The target is 3-oxoacyl-[acyl-carrier-protein] reductase.

Target sequence: MTQPADIERVIDGAATSFGGIDILINNVGGSRGGQTWDTSDDDWNLALDLNLFAAIRASRQAIPIMHQRGGGRIINISSIYGREAGGPMTYNVVKAGMNSWSKSLAKQLAPDGILVNVVAPGSILFPGGSWERRQQDNPEFIANFVRTEMPLGRFGHPEEVAAMVVFLASQRGSLMTGACINVDGCQSRSNI

Starting nanobody, numbered sequentially along the chain: QVQLQESGGGLVQPGGSLRLSCAASGFTFSSYNMGWFRQAPGKEREFVAASISLLGITNYADSVKGRFTISTDNAKNTVYLQMNSLNSGDTAVYYCAATSPNIILSGSSGFVLYWGQGTQVTVSS

The two are predicted to dock like this:
């Protein structure tokens, strides 16, 4: 759950040039709906619509404009839980779908100079986020979680995710397309 | 009703400076990416600069890098463009622009949701 205002606060004052490249960042959605086998169709449809289809619709609107400019960048914020279990079942499906859709889109758009990549964060601590509230509600549980699940001994910070987004959006990321890049301090156990 | 109102344009000699302002009303300023475009006579409107809320960074056209600085004052719902070392190629109508936070204003005017009315900058000896 990364909010635009939270990222903005953390990367204050940095100046970067993108050389006129059009850039779309799909950082949409939130955790919605069910965690169990009996999750309703309505809960499924809501999760898919707010998270996955929102990114697809925004991309569909942006791509013709990027075509006119002869290139562009689309960066989709997914999760390490798009490649392994963790969190609500609907969240896993949405993020796995985002990864798969992003790869297919990258292959289609590469000839047009439109690069598509995924940033897959781990657990990120930010003001007003779910981890901050859980830390306030149950500090011993969170201390144990960090000790056992976070090899760097800490949560990630929004600016650490944003740094990868900036790199991928810039001309320095010109050979990267179709990638899914963890920014998680090795929290994920998946090799893929 | 969303309104963007530019001010600070005018006539300036080569090498001079101007500061443009754009006051926004009718929406929460910090919820948008703000930027500047310009249009010289007989030419297409071109990207100049943007403040990118999501990343907390700024983006500039190559032709203005190092000379122009964009900044924002969220308390006043105002975006600024400080223009230094002006030359005749900078003569244009300058437009304030707003787009959704998911779009980085970088080149295309097609992503702009709201435009200002424009302010004339003329660089003449």
């Amino acid at each position: 759950m990364t909010q635009p205002a939270d990222i903005e606060r953390v990367i204050d004052g940095a100046a970067t040039s993108f050389g006129g490249i059009d850039i779309l960042i799909n950082n949409v959605g939130g955790s919605r709906g069910g965690q169990t086998w009996d999750t309703s169709d309505d809960d499924w449809n809501l999760a898919l619509d707010l998270n996955l289809f929102a990114a697809i619709r925004a991309s569909r609107q942006a791509i013709p404009i990027m075509h006119q400019r002869g290139g562009g960048r689309i960066i989709n914020i997914s999760s390490i839980y798009g490649r392994e279990a963790g969190g609500p079942m609907t969240y896993n499906v949405v993020k796995a779908g985002m990864n798969s859709w992003s790869k297919s889109l990258a292959k289609q758009l590469a000839p047009d100079g439109i690069l598509v990549n995924v940033v897959a964060p781990g657990s990120i601590l930010f003001p007003g986020g779910s981890w901050e509230r859980r830390q306030q509600d149950n500090p011993e549980f969170i201390a144990n979680f960090v000790r056992t699940e976070m090899p760097l001994g800490r949560f990630g910070h929004p600016e650490e995710v944003a740094a990868m987004v900036v790199f991928l959006a810039s001309q320095r990321g010109s050979l990267m397309t179709g990638a899914c890049i963890n920014v998680d301090g090795c929290q994920s156990r998946s090799n893929i | 009703q969303v309104q963007l109102q530019e001010s600070g344009g005018g006539l300036v000699q080569p090498g001079g400076s101007l500061r443009l302002s754009c006051a926004a009303s009718g929406f929460t300023f910090s919820s948008y990416n703000m930027g500047w475009f310009r249009q010289a006579p007989g030419k297409e409107r071109e990207f100049v600069a943007a403040s990118i809320s999501l990343l907390g960074i700024t983006n500039y056209a190559d032709s203005v890098k190092g000379r122009f600085t964009i900044s924002t004052d969220n308390a006043k719902n105002t975006v600024y463009l400080q223009m230094n070392s002006l030359n005749s190629g900078d003569t244009a109508v300058y437009y304030c622009a707003a787009t959704s936070p998911n779009i980085i204003l970088s080149g295309s005017s097609g992503f702009v949701l709201y435009w200002g009315q424009g302010t004339q900058v003329t660089v003449s000896s």

Nothing here is measured: all structures and all effects on binding are computed predictions.

The predicted effect of L55→I with F111→D, judged against the starting design as the template, is a large reduction in binding. In the template, L55 in CDR2 rests against target I25, A162 and V165, while F111 in CDR3 lies on target D22, A62, I65 and M66's helix-side neighborhood. The mutant cannot be placed reliably. Aspartate would bring negative charge to a mostly hydrophobic patch beside acidic D22, a plausible cause, though the altered branching at 55 may also matter.

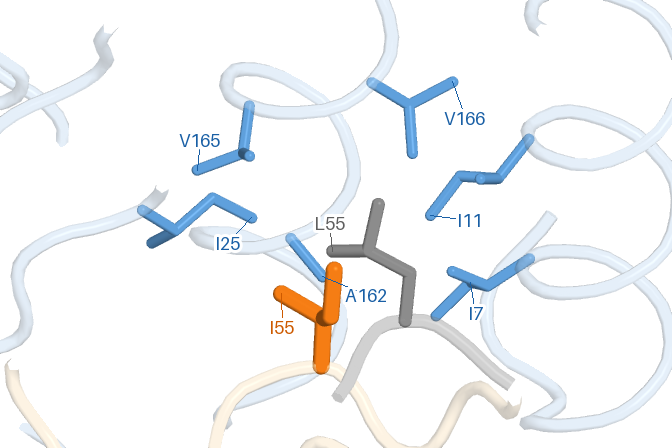
Close-up of L55→I with target I7, I11, I25, A162, V165 and V166, showing the old side chain in gray, the new one in orange and target residues in blue. Each close-up shows one of several predicted models, with close polar atoms joined by dashes; the description keeps to bonds found in a majority of the models.

S106→G is evaluated for binding, and the computed call is favorable. This CDR3 serine hydrogen-bonds to the backbone of target I21, whereas glycine bonds through its own backbone to target D22. The gain comes even though binder L54 and L55 lose contact with target I25, and L55 with V165. Glycine's flexibility may let the loop settle against D22. The mutant becomes the template.

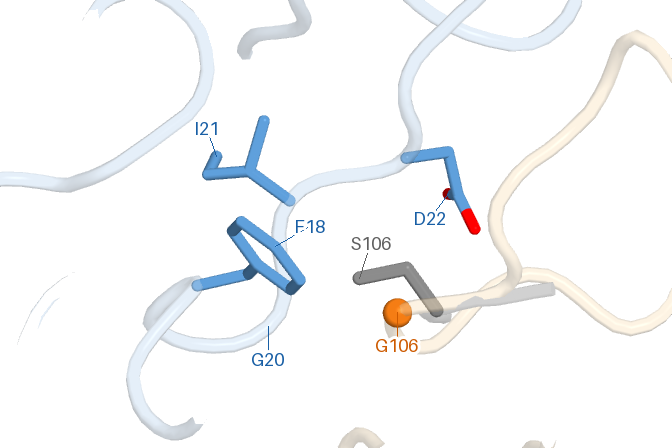
Close-up of S106→G with target F18, G20, I21 and D22.

Looking at N102→I, the predicted binding verdict is strongly unfavorable. N102 in CDR3 leans on target L24 and pairs backbone to backbone with target I25. With isoleucine, no dependable complex emerges. A nonpolar side chain that branches close to the backbone may fit poorly where the chains meet so tightly. The template stays.

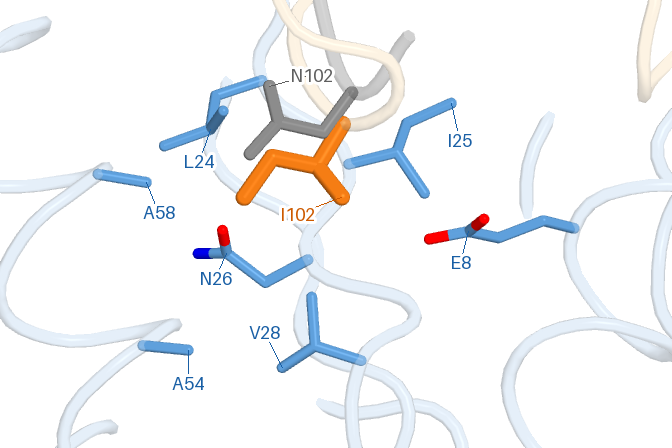
Close-up of N102→I with target E8, L24, I25, N26, V28, A54 and A58.

The modelled effect of N59→I on binding is a steep drop from the template. N59 in CDR2 sits against target F18, and the mutant has no well-defined binding position. Isoleucine might seem a natural partner for an aromatic ring, but F18 lies in a loop whose exposed backbone may be better served by a small polar neighbor. The mutation is dropped.

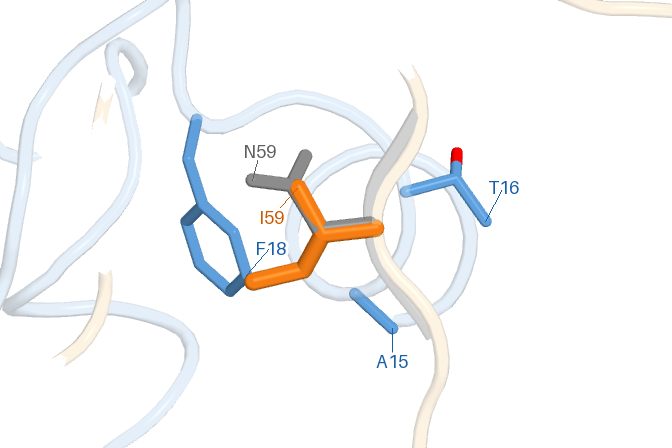
Close-up of N59→I, laid onto the earlier design's pose, with target A15, T16 and F18.

For L105→R with G107→P, both in CDR3, the predicted call is strongly unfavorable. L105 only grazes target D22, but the backbone of G107 hydrogen-bonds to it. The mutant's placement is uncertain. Proline lacks a backbone NH and stiffens the loop, so it probably disrupts that bond, although the arginine's share cannot be separated out. Neither mutation is kept.

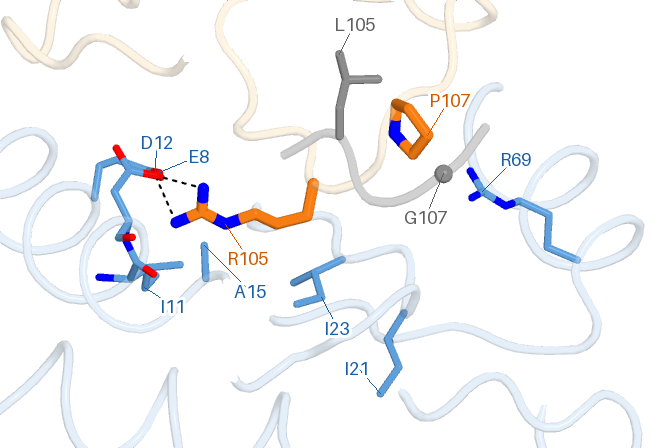
Close-up of L105→R and G107→P with target E8, I11, D12, A15, I21, I23 and R69.

Looking at S53→R with N102→Q, the computed verdict is favorable. Position 53 in CDR2 has no lasting target contact with either residue. Q102 preserves the contact with target L24 and the backbone pairing with I25, and adds hydrogen bonding to the I25 backbone and to N26. The pose shifts, and binder L55 regains target I25. Glutamine's longer reach is an attractive explanation, but R53 could contribute indirectly. Both mutations enter the template.

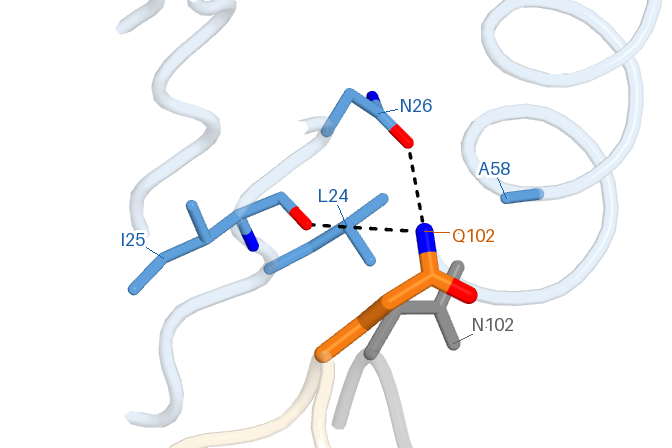
Close-up of N102→Q with target L24, I25, N26 and A58.

The predicted effect of F29→I with Q102→N is a reduction in binding. Position 29 in CDR1 stays off the target. The shorter N102 retains only the backbone pairing with target I25, giving up the L24 contact and glutamine's extra hydrogen bonding. Binder L55 picks up target V166 and N59 bonds to the backbone of target F18, without making up the difference. This fits a benefit from glutamine, though F29→I could disturb the nanobody's own packing. The template is unchanged.

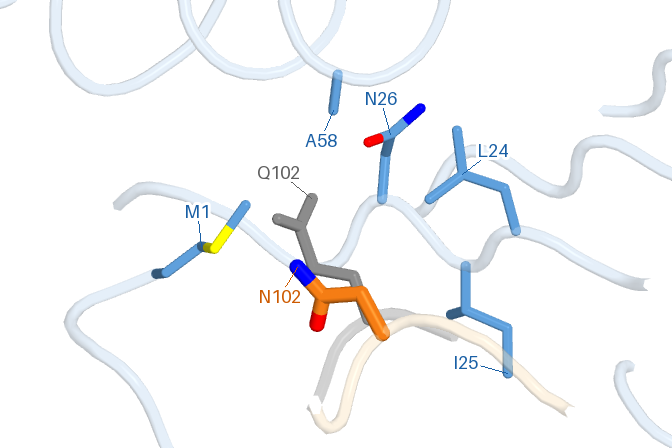
Close-up of Q102→N with target M1, L24, I25, N26 and A58.

T58→A and L113→S are evaluated together, and the call on predicted binding is neutral. In CDR2, T58 brushes target V10 and T16, while A58 settles against target I11. Position 113 in CDR3 has no persistent target contact before or after. Trading light contacts for a small hydrophobic one may amount to little, or the mutations may offset each other. Neither is carried forward.

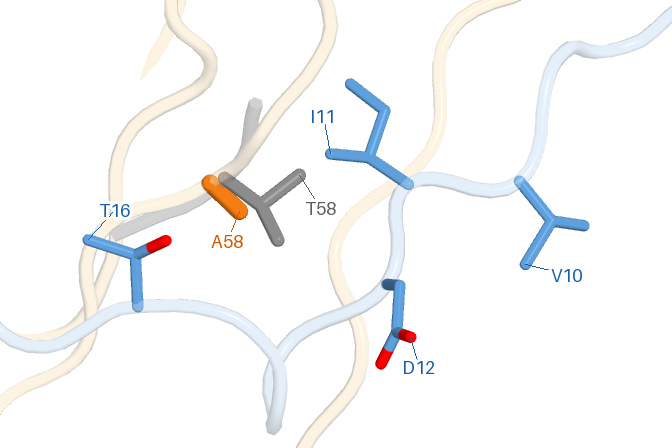
Close-up of T58→A with target V10, I11, D12 and T16.

Looking at S108→Q with F111→K in CDR3, the modelled verdict is strongly unfavorable. S108 bonds through its backbone to target D22 and lies against R69, and F111 covers target D22, A62, I65 and M66. No credible pose is found for the mutant. Charge of either sign at 111 has now accompanied a large loss, suggesting that this helical patch needs a hydrophobic cover, although each case includes another mutation. The template stays.

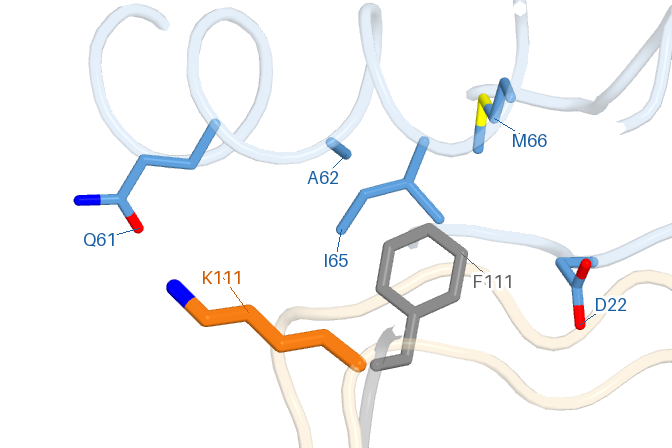
Close-up of F111→K, laid onto the earlier design's pose, with target D22, Q61, A62, I65 and M66.

The computed effect of N59→W with Q102→M is a large reduction in binding. The template has N59 against target F18 and Q102 engaging target L24, I25 and N26, but the mutant's position is unresolved. Methionine has roughly glutamine's length without its hydrogen-bonding amide, and tryptophan may crowd the F18 loop. Either could be responsible, since isoleucine alone fares badly at each position. Both are discarded.

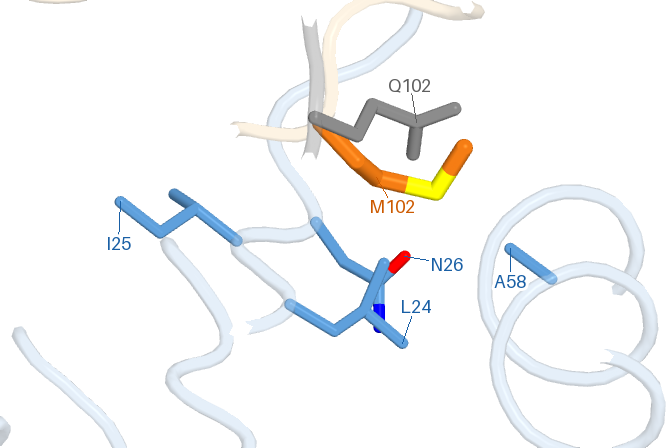
Close-up of Q102→M with target L24, I25, N26 and A58.

For R53→G with G107→R, the predicted call is strongly unfavorable. Position 53 remains without a steady target partner. R107 gives up glycine's bond to target D22, instead hydrogen-bonding to the backbone of target G19 and G20 and lying against G20 and R69. The pose moves: binder F47 meets target G20, N59 bonds to the backbone of target G20 and I21, and L55 leaves target I25. The new contacts seem a poor exchange for those at D22 and I25, and losing R53 may add to the cost. The template stands.

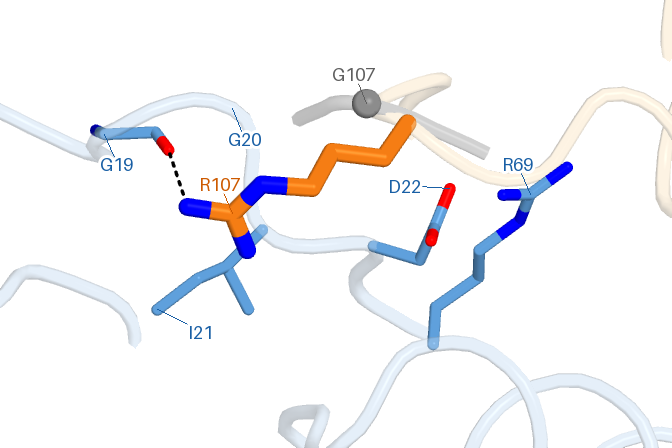
Close-up of G107→R with target G19, G20, I21, D22 and R69.

Looking at R53→M with I103→V, the computed verdict is unfavorable. M53, like arginine, holds no stable target contact. I103 in CDR3 packs against target L24, whereas the smaller valine only skims I23 and L24, and the pose shifts. Looser hydrophobic packing is a likely cause, but an indirect effect at 53 remains possible. Neither mutation is retained.

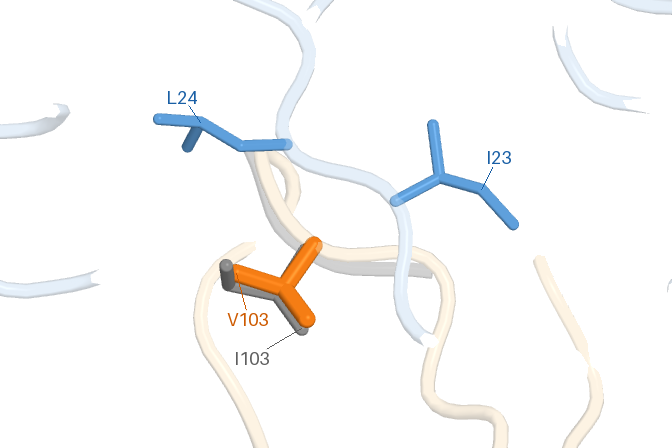
Close-up of I103→V with target I23 and L24.

The predicted effect of P101→I with L105→A, both in CDR3, is an improvement over the template. Position 101 has no steady target contact either way, and A105 is as marginally in touch with target D22 as leucine is. The contacts do not explain the gain, though removing a proline and trimming a side chain might ease the loop into its bound shape. Both mutations join the template.

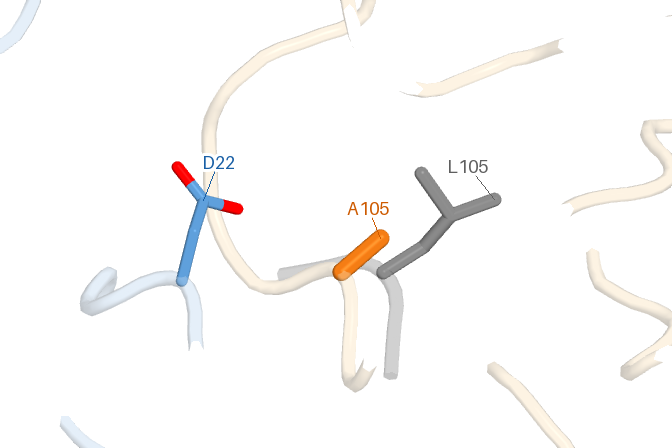
Close-up of L105→A with target D22.

G106→N is evaluated for binding, and the modelled call is unfavorable. Asparagine keeps the backbone bond to target D22, adds packing against target F18, G20 and I21, and hydrogen-bonds to the I21 backbone. Despite these additions, glycine is preferred, as it is over serine. This suggests that backbone freedom matters more here than side-chain contacts. G106 stays.

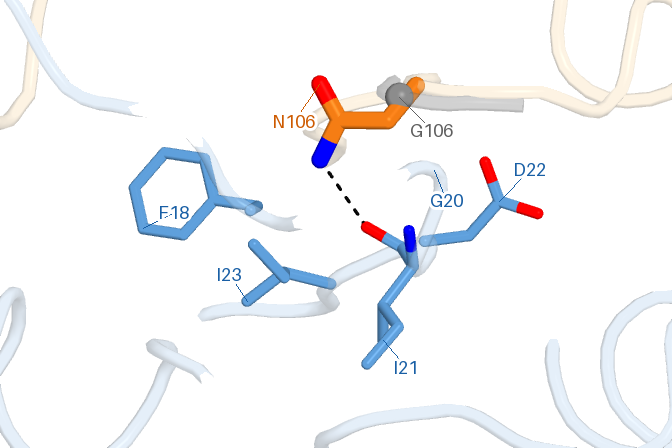
Close-up of G106→N with target F18, G20, I21, D22 and I23.

Looking at L113→S alone, the predicted verdict is strongly unfavorable. Neither residue has a sustained target contact, so the interface offers no explanation. Leucine may support CDR3 from within the nanobody. The same mutation is neutral alongside T58→A on an earlier template, so its cost appears to depend on the surrounding sequence. L113 is kept.

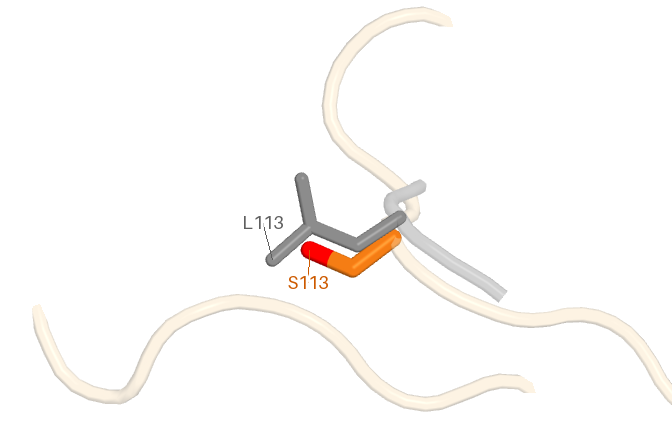
Close-up of L113→S, with no target residue near enough to be drawn.

The best design carries S53→R, P101→I, N102→Q, L105→A and S106→G. It is predicted to bind far better than the start, and its interface is modelled with confidence.

Final sequence: QVQLQESGGGLVQPGGSLRLSCAASGFTFSSYNMGWFRQAPGKEREFVAASIRLLGITNYADSVKGRFTISTDNAKNTVYLQMNSLNSGDTAVYYCAATSIQIIAGGSSGFVLYWGQGTQVTVSS

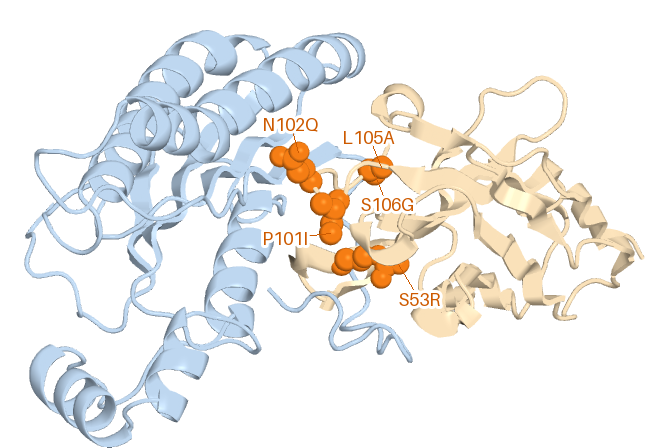
The whole final complex, with the target in pale blue, the binder in pale orange and side chains that differ from the start as orange spheres.

The predictions favor a binder whose CDR3 runs along the target's D22–N26 strand, with the backbones of Q102 and I104 pairing with target I25 and I23. Position 102 appears to want a polar side chain long enough to reach target N26. Isoleucines at 103 and 104 supply hydrophobic packing, the former on target L24 and the latter on F18, I23 and I25. Binder G106, G107 and S108 offer their backbones to target D22, and glycine is the preferred residue among those tried at 106 and 107.

Around that strand, the models favor an aromatic F111 over target A62, I65 and M66, and leucines at 54 and 55 on target I25, with L55 extending to A162 and V165. Binder I57 and a small polar N59 meet target F18, while T58 and framework residues Y60, D62 and K65 engage the target's A15–S17 loop.

The predictions argue against hydrophobic replacements at 59 and 102 and an added side chain at 106. Less certainly, since these come from paired mutations, they disfavor charge at 111, proline or arginine at 107 and a smaller residue at 103. Positions away from the target, such as L113, can still matter, and extra contacts do not by themselves mean better predicted binding.